Mutating a nanobody against an Hpt protein from Desulfuromonadales

A phenylalanine on a helix of the target, an Hpt protein from Desulfuromonadales, was the most distinctive residue of this site. Methionines, leucines and serines lined the surface around it, with a few charged residues toward the edges. The binder was a nanobody of 124 residues. Every structure and binding outcome described here was computed, and none was measured.

Target sequence: MQHDDPEVSTQPGAIDWSVLDSMKMFQQPGKPDLRKQLMSLYLSSSPELMQGIRNSVATLDGQALMHAAHALKSSSMSLGATTLSEQCSSLEQLGRAKTLDNAPALLDRAETEFAAVCSAFRQALDVDVP

Starting nanobody: QVQLQESGGGLVQAGGSLRLSCAASGRTDSIARMGWFRQAPGKEREFVAAIYLPAGFTYDADSVKGRFAISRDNAKNTVYLQMNSLKPEDTAVYYCAALQVRIVGGRNEINSYWGQGTQVTVSS

Here is the predicted structure of the unmutated complex.
Amino acid sequence: MQHDDPEVSTQPGAIDWSVLDSMKMFQQPGKPDLRKQLMSLYLSSSPELMQGIRNSVATLDGQALMHAAHALKSSSMSLGATTLSEQCSSLEQLGRAKTLDNAPALLDRAETEFAAVCSAFRQALDVDVP
Amino acid sequence: QVQLQESGGGLVQAGGSLRLSCAASGRTDSIARMGWFRQAPGKEREFVAAIYLPAGFTYDADSVKGRFAISRDNAKNTVYLQMNSLKPEDTAVYYCAALQVRIVGGRNEINSYWGQGTQVTVSS
Repeated sequence: MQHDDPEVSTQPGAIDWSVLDSMKMFQQPGKPDLRKQLMSLYLSSSPELMQGIRNSVATLDGQALMHAAHALKSSSMSLGATTLSEQCSSLEQLGRAKTLDNAPALLDRAETEFAAVCSAFRQALDVDVP
Repeated sequence: QVQLQESGGGLVQAGGSLRLSCAASGRTDSIARMGWFRQAPGKEREFVAAIYLPAGFTYDADSVKGRFAISRDNAKNTVYLQMNSLKPEDTAVYYCAALQVRIVGGRNEINSYWGQGTQVTVSS
């Protein structure tokens, strides 16, 4: 008997790739793959956003946490990093409410997910460079 | 859940300039990308320019590079297409489009929205 839980089959891994695939409507024929350009942009810009979240939690700055978490939420959601986007949404709400007691624990989970997201994007970029 | 209102089209002489606007309303905080497309009579719709809203990265078609520029006004949820050095071959209906990505119940909901189009006519 195979143990088969269907909830895993609808969100495999850190990235919902259908979000990036939907970018086809903006792709110009013969131009570099837009999906790869967006993944590269995320890899180059998102570490600074995560650092902003770390700093805001470390200094107990709710306003700064709200803004930094919002930025990473938006970038992550737009490329299909669903779990990280939800975690950033929760961090944003903690910052907005200035109730930072739970922020360090949520930050730890977001750090783990961020590493997984970046790893998935790097892997996707490397697969097309044999 | 997202409505796009285009404006700024019209008749312009070759060599002239025109600025198109696309105002987004509704659930705009989840819009990941906005852009402009155009379709001339008897031709396929073609991409013109787009902006990736989280980072402000812009991307434009070779046929308009250096002449058209997409930009945004975050305060108004509006993107613009500045069209300079217009040529008769730029004559088309210009459409605004938006790609929305939302998380609903732990799942992504991906929707595209289109404006009704605005006519740009470039005469010699």

Residues are numbered sequentially along each chain, not by an antibody scheme. In the starting model, the target's phenylalanine, F26, lay against the binder's R33, F37, F47 and A50. The CDR2 loop covered the target's L38 and L41, while CDR3 reached from D16 and V19 to M77 and E86. Each mutant was made from the current lead, the best design so far, and compared with it.

The mutation A32->G was examined in CDR1, where the alanine rested against the target's S78. Predicted binding was essentially unaffected, and the starting design remained the lead. The glycine only grazed S78, while the binder's R107 picked up a contact with the target's V8. The alanine's methyl group apparently contributed little.

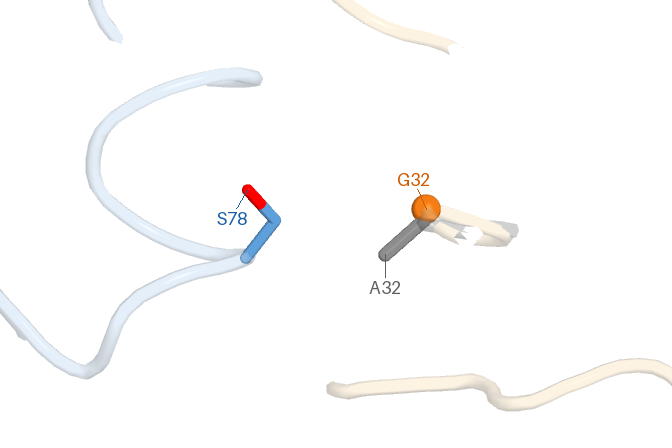
A32->G is shown beside the target's S78, with the old side chain in gray, the new one in orange and target residues in blue. Each close-up shows one of several predicted models, with close polar atoms joined by dashes; the text counts only contacts that most of the models share.

The binder was changed by G106->T, at a CDR3 glycine that lightly brushed the target's T82 and E86. What followed was a predicted impairment, and the mutation was dropped. The mutant could not be placed reliably on the target, so its contacts offered no explanation. Threonine branches right next to the backbone and may have restricted the shape of the loop.

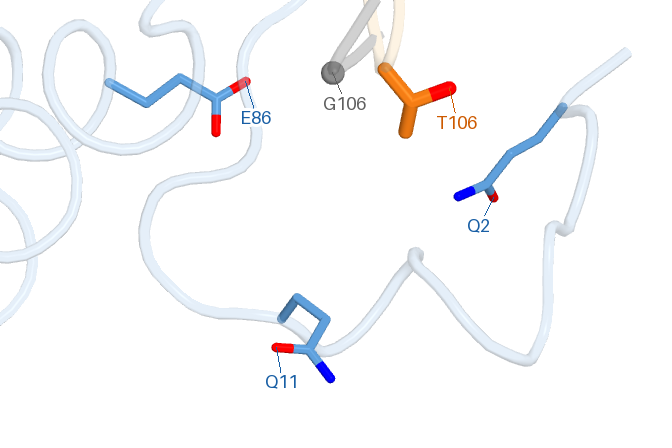
G106->T is shown with the target's Q2, Q11 and E86.

The binder with Y59->W, replacing a CDR2 tyrosine that scarcely reached the target's F26, was predicted to outbind the current lead and took its place. The tryptophan lay against the target's M23, F26 and L34 and formed a hydrogen bond to the backbone of F26, although the binder's P54 lost contact with the target's S75. An indole offers both a broad nonpolar face and an NH donor, which probably suited this hydrophobic patch with its accessible backbone.

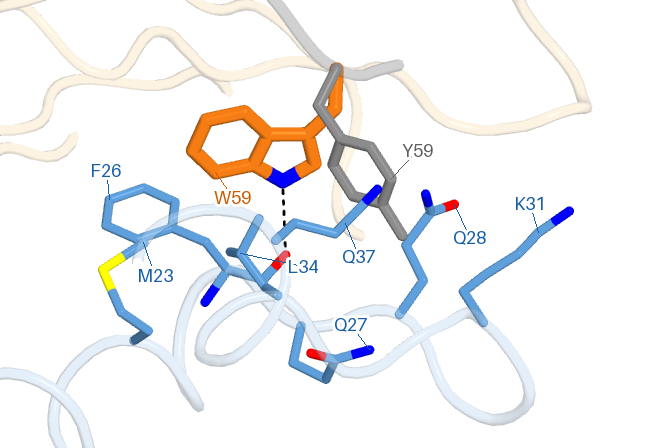
Y59->W is shown with nearby target residues, including M23, F26 and L34.

Next, G35->M was examined, at a CDR1 glycine in marginal contact with the target's F26. Computed binding was greatly diminished, and the glycine stayed. No dependable pose emerged. A residue with no side chain leaves room for its neighbors, and methionine may have filled space that F26 needed.

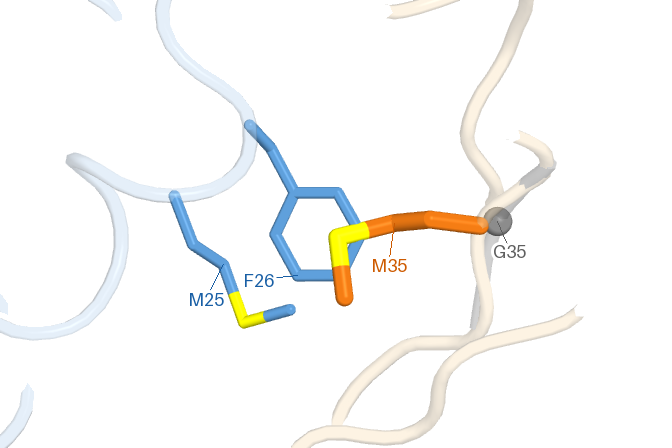
G35->M is shown laid onto the earlier design's pose, with the target's M25 and F26.

The binder was changed by N108->S in CDR3, where the asparagine hydrogen-bonded to the target's D16 and T82 and leaned on D16 and V19. The predicted result was an enhancement, and this mutant became the lead. Serine kept the hydrogen bond to T82 and the contact with D16, but gave up the bond to D16 and the contact with V19. Those losses do not explain a gain, though a shorter polar side chain may have fitted more comfortably.

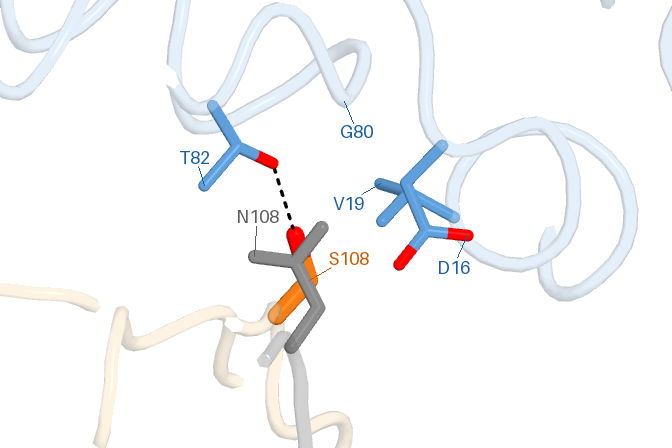
N108->S is shown with the target's D16, V19, G80 and T82.

The binder with G35->F, again altering the glycine at the fringe of the target's F26, fell far short of the current lead in the prediction and was discarded. It too lacked a credible pose. A flexible side chain and a rigid ring had both fared badly here, suggesting that the position had no room for bulk.

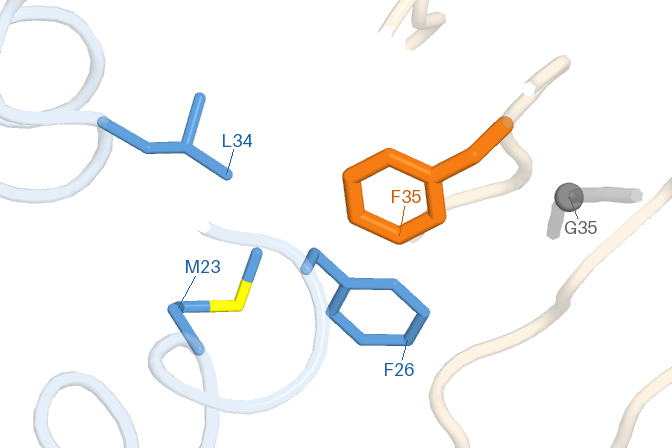
G35->F is shown with the target's M23, F26 and L34.

The mutation R107->S was examined at a CDR3 arginine that just skimmed the target's T82. Modelled binding was about the same, and the lead stood. Serine made no consistent contact with the target, so the arginine's length and charge seemed dispensable.

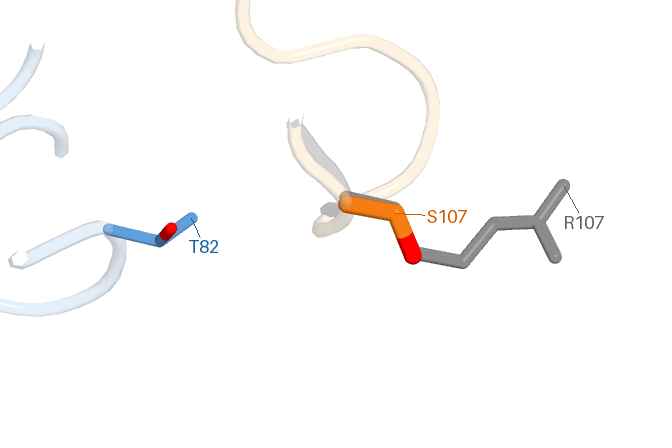
R107->S is shown with the target's T82.

The binder was changed by Y52->W in CDR2, where the tyrosine nestled among the target's L38, L41, S78 and L79 and hydrogen-bonded to S78. Predicted binding suffered, and tyrosine was retained. Tryptophan preserved all of these interactions, but the binder's A55 lost its contact with the target's L41. The larger ring may have nudged the loop away from a surface that tyrosine already filled well.

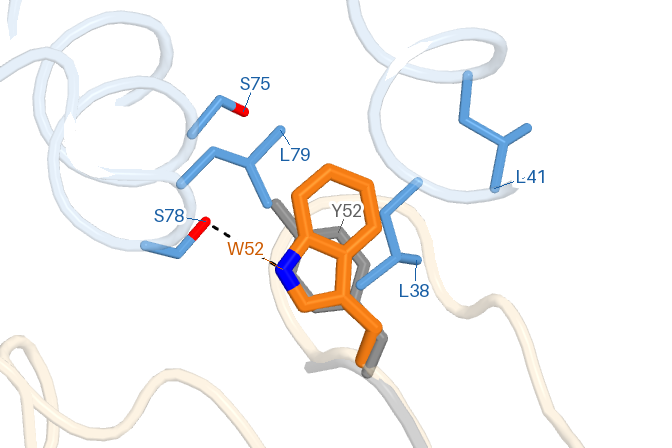
Y52->W is shown with the target's L38, L41, S75, S78 and L79.

The binder with R102->K, at a CDR3 arginine that hardly met the target's M77, was predicted to match the current lead and was not adopted. Lysine was just as remote from M77. Exchanging one positive side chain for another at the periphery presumably changed little that the target could sense.

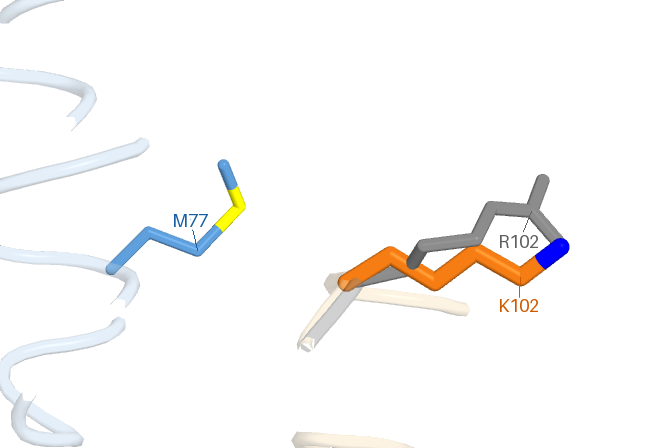
R102->K is shown with the target's M77.

The mutation I103->L was examined in CDR3, where the isoleucine lay across the target's M77, T82 and E86. Computed binding was largely unaffected, so isoleucine stayed. Leucine touched the same residues, although the binder's S108 lost its hydrogen bond to the target's T82. This patch appeared to accept either branching pattern.

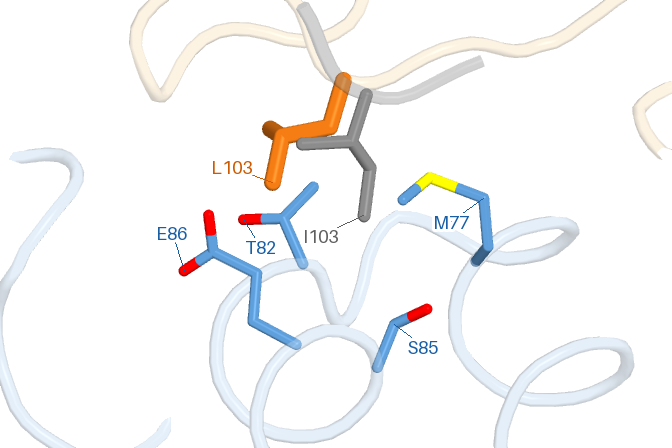
I103->L is shown with the target's M77, T82, S85 and E86.

The binder was changed by A55->P, at a CDR2 alanine in contact with the target's L41. What followed was a severe predicted impairment, and the mutation was set aside. Proline still touched L41, so the contacts did not account for the drop. Its ring constrains the backbone and removes an amide hydrogen, which may have strained the loop carrying the binder's Y52 and F57.

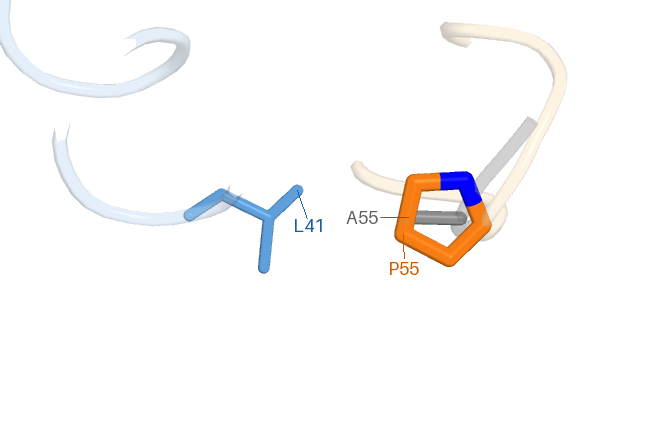
A55->P is shown with the target's L41.

The binder with R33->I replaced a CDR1 arginine that pressed against the target's M23 and F26 and, in the current lead, hydrogen-bonded to the backbone of the target's S78. It was predicted to outbind that lead by a wide margin and succeeded it. Isoleucine kept the M23 and F26 contacts without the hydrogen bond. Nearby, the binder's L99 moved from the target's F26 to M23, while the binder's W59 lost M23 and its F37 lost the target's M25. The likely benefit was chemical: burying a charge among nonpolar residues is costly, and isoleucine could cover the same patch without that penalty.

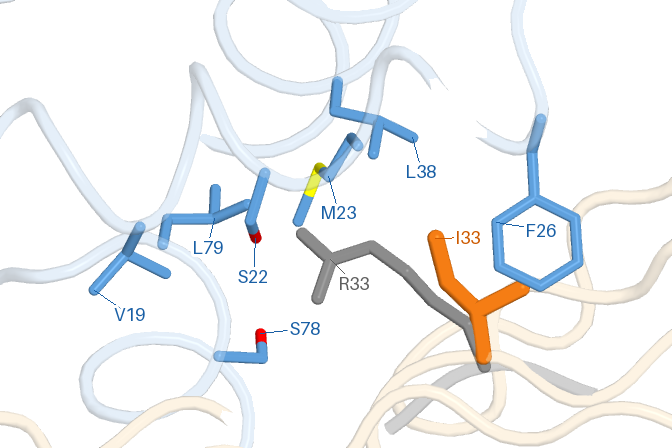
R33->I is shown with surrounding target residues, including M23, F26 and S78.

The mutation S108->T was examined at the CDR3 serine, which by then hydrogen-bonded to the target's D16 and T82 and also sat snugly against D16. Predicted binding hardly moved, and serine was kept. Threonine formed the same hydrogen bonds without the close packing on D16. A hydroxyl on a short side chain seemed to be enough.

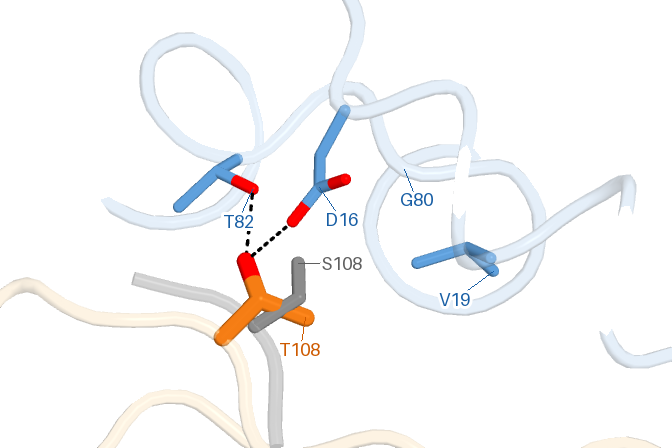
S108->T is shown with the target's D16, V19, G80 and T82.

The binder was changed by I110->Y in CDR3, where the isoleucine rested on the target's S18, V19 and S22. The prediction showed no net effect, and the lead was unchanged. Tyrosine covered the same residues, and the binder's F37 regained the target's M25. This stretch of helix was probably open enough to admit a ring without rewarding it.

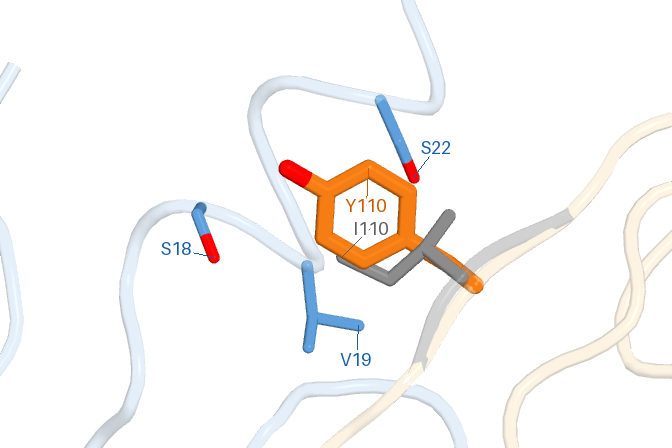
I110->Y is shown with the target's S18, V19 and S22.

The binder with F57->Y, at a CDR2 phenylalanine lying along the target's Q37, L38 and L41, was computed to be on a par with the current lead and was not carried forward. Tyrosine held L38 and L41 but lost Q37. The ring on the leucines was presumably what mattered, with the hydroxyl adding nothing evident.

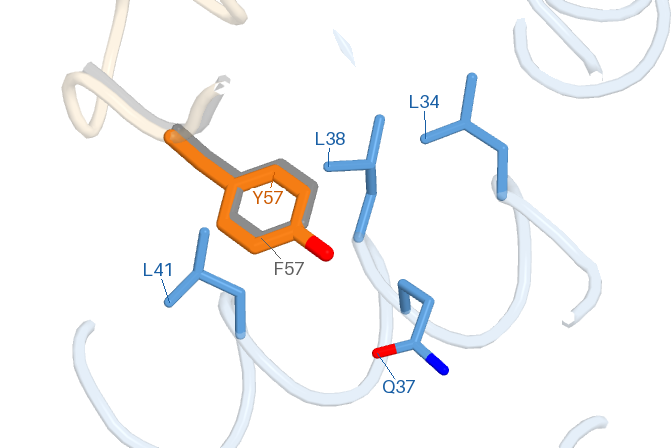
F57->Y is shown with the target's L34, Q37, L38 and L41.

The mutation G106->N was examined at the CDR3 glycine that faintly touched the target's T82 and E86. Modelled binding was about level, and glycine remained. Asparagine found no lasting partner on the target. It adopts glycine-like backbone shapes more readily than threonine does, which could explain their different outcomes, although they were tested in different leads.

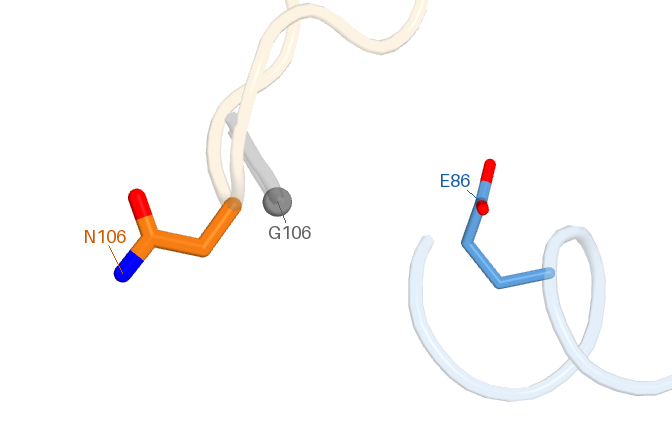
G106->N is shown with the target's E86.

The binder was changed by I110->R, replacing the isoleucine over the target's S18, V19 and S22. No net effect on binding was predicted, and isoleucine was retained. Arginine hydrogen-bonded to S18 and lay against S18 and V19, but no longer reached S22. With aliphatic, aromatic and charged residues all faring alike, this position was probably partly exposed to water.

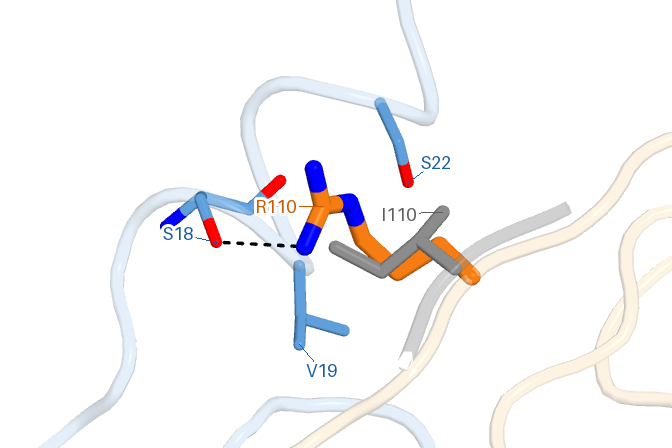
I110->R is shown with the target's S18, V19 and S22.

The best design overall carried R33->I + Y59->W + N108->S. It had a confidently modelled interface and was predicted to bind far better than the starting nanobody.

Final nanobody: QVQLQESGGGLVQAGGSLRLSCAASGRTDSIAIMGWFRQAPGKEREFVAAIYLPAGFTWDADSVKGRFAISRDNAKNTVYLQMNSLKPEDTAVYYCAALQVRIVGGRSEINSYWGQGTQVTVSS

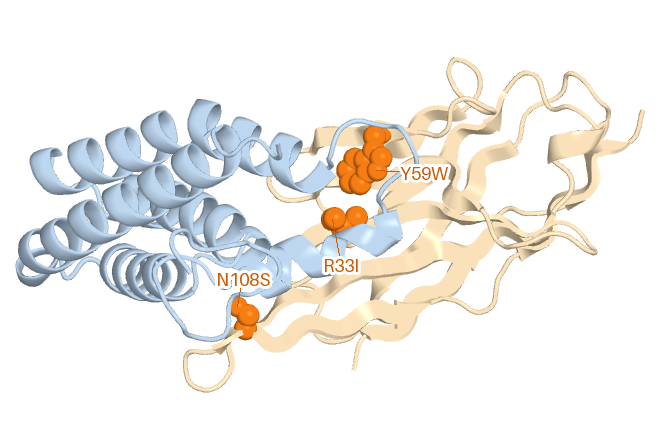
The whole final complex is shown with the target in pale blue, the binder in pale orange and the side chains that differ from the start as orange spheres.

For this target, the predictions favored a nonpolar enclosure around its F26 and neighboring M23. On the binder, that meant isoleucine rather than arginine at 33, and tryptophan at 59, reaching the target's L34 and the backbone of F26. The binder's F37, F47, A50 and L99 completed this region, though they were never varied. Against the target's L38 and L41, the predictions favored tyrosine at binder position 52, hydrogen-bonded to the target's S78, and accepted phenylalanine or tyrosine at 57.

Along CDR3, the predictions favored a small hydroxyl side chain at 108, facing the target's D16 and T82, and accepted isoleucine or leucine at 103. Binder positions 32, 102, 107 and 110 tolerated the substitutions tried without a clear gain. The changes to avoid, by these predictions, were bulk at 35, proline at 55, tryptophan at 52 and threonine at 106.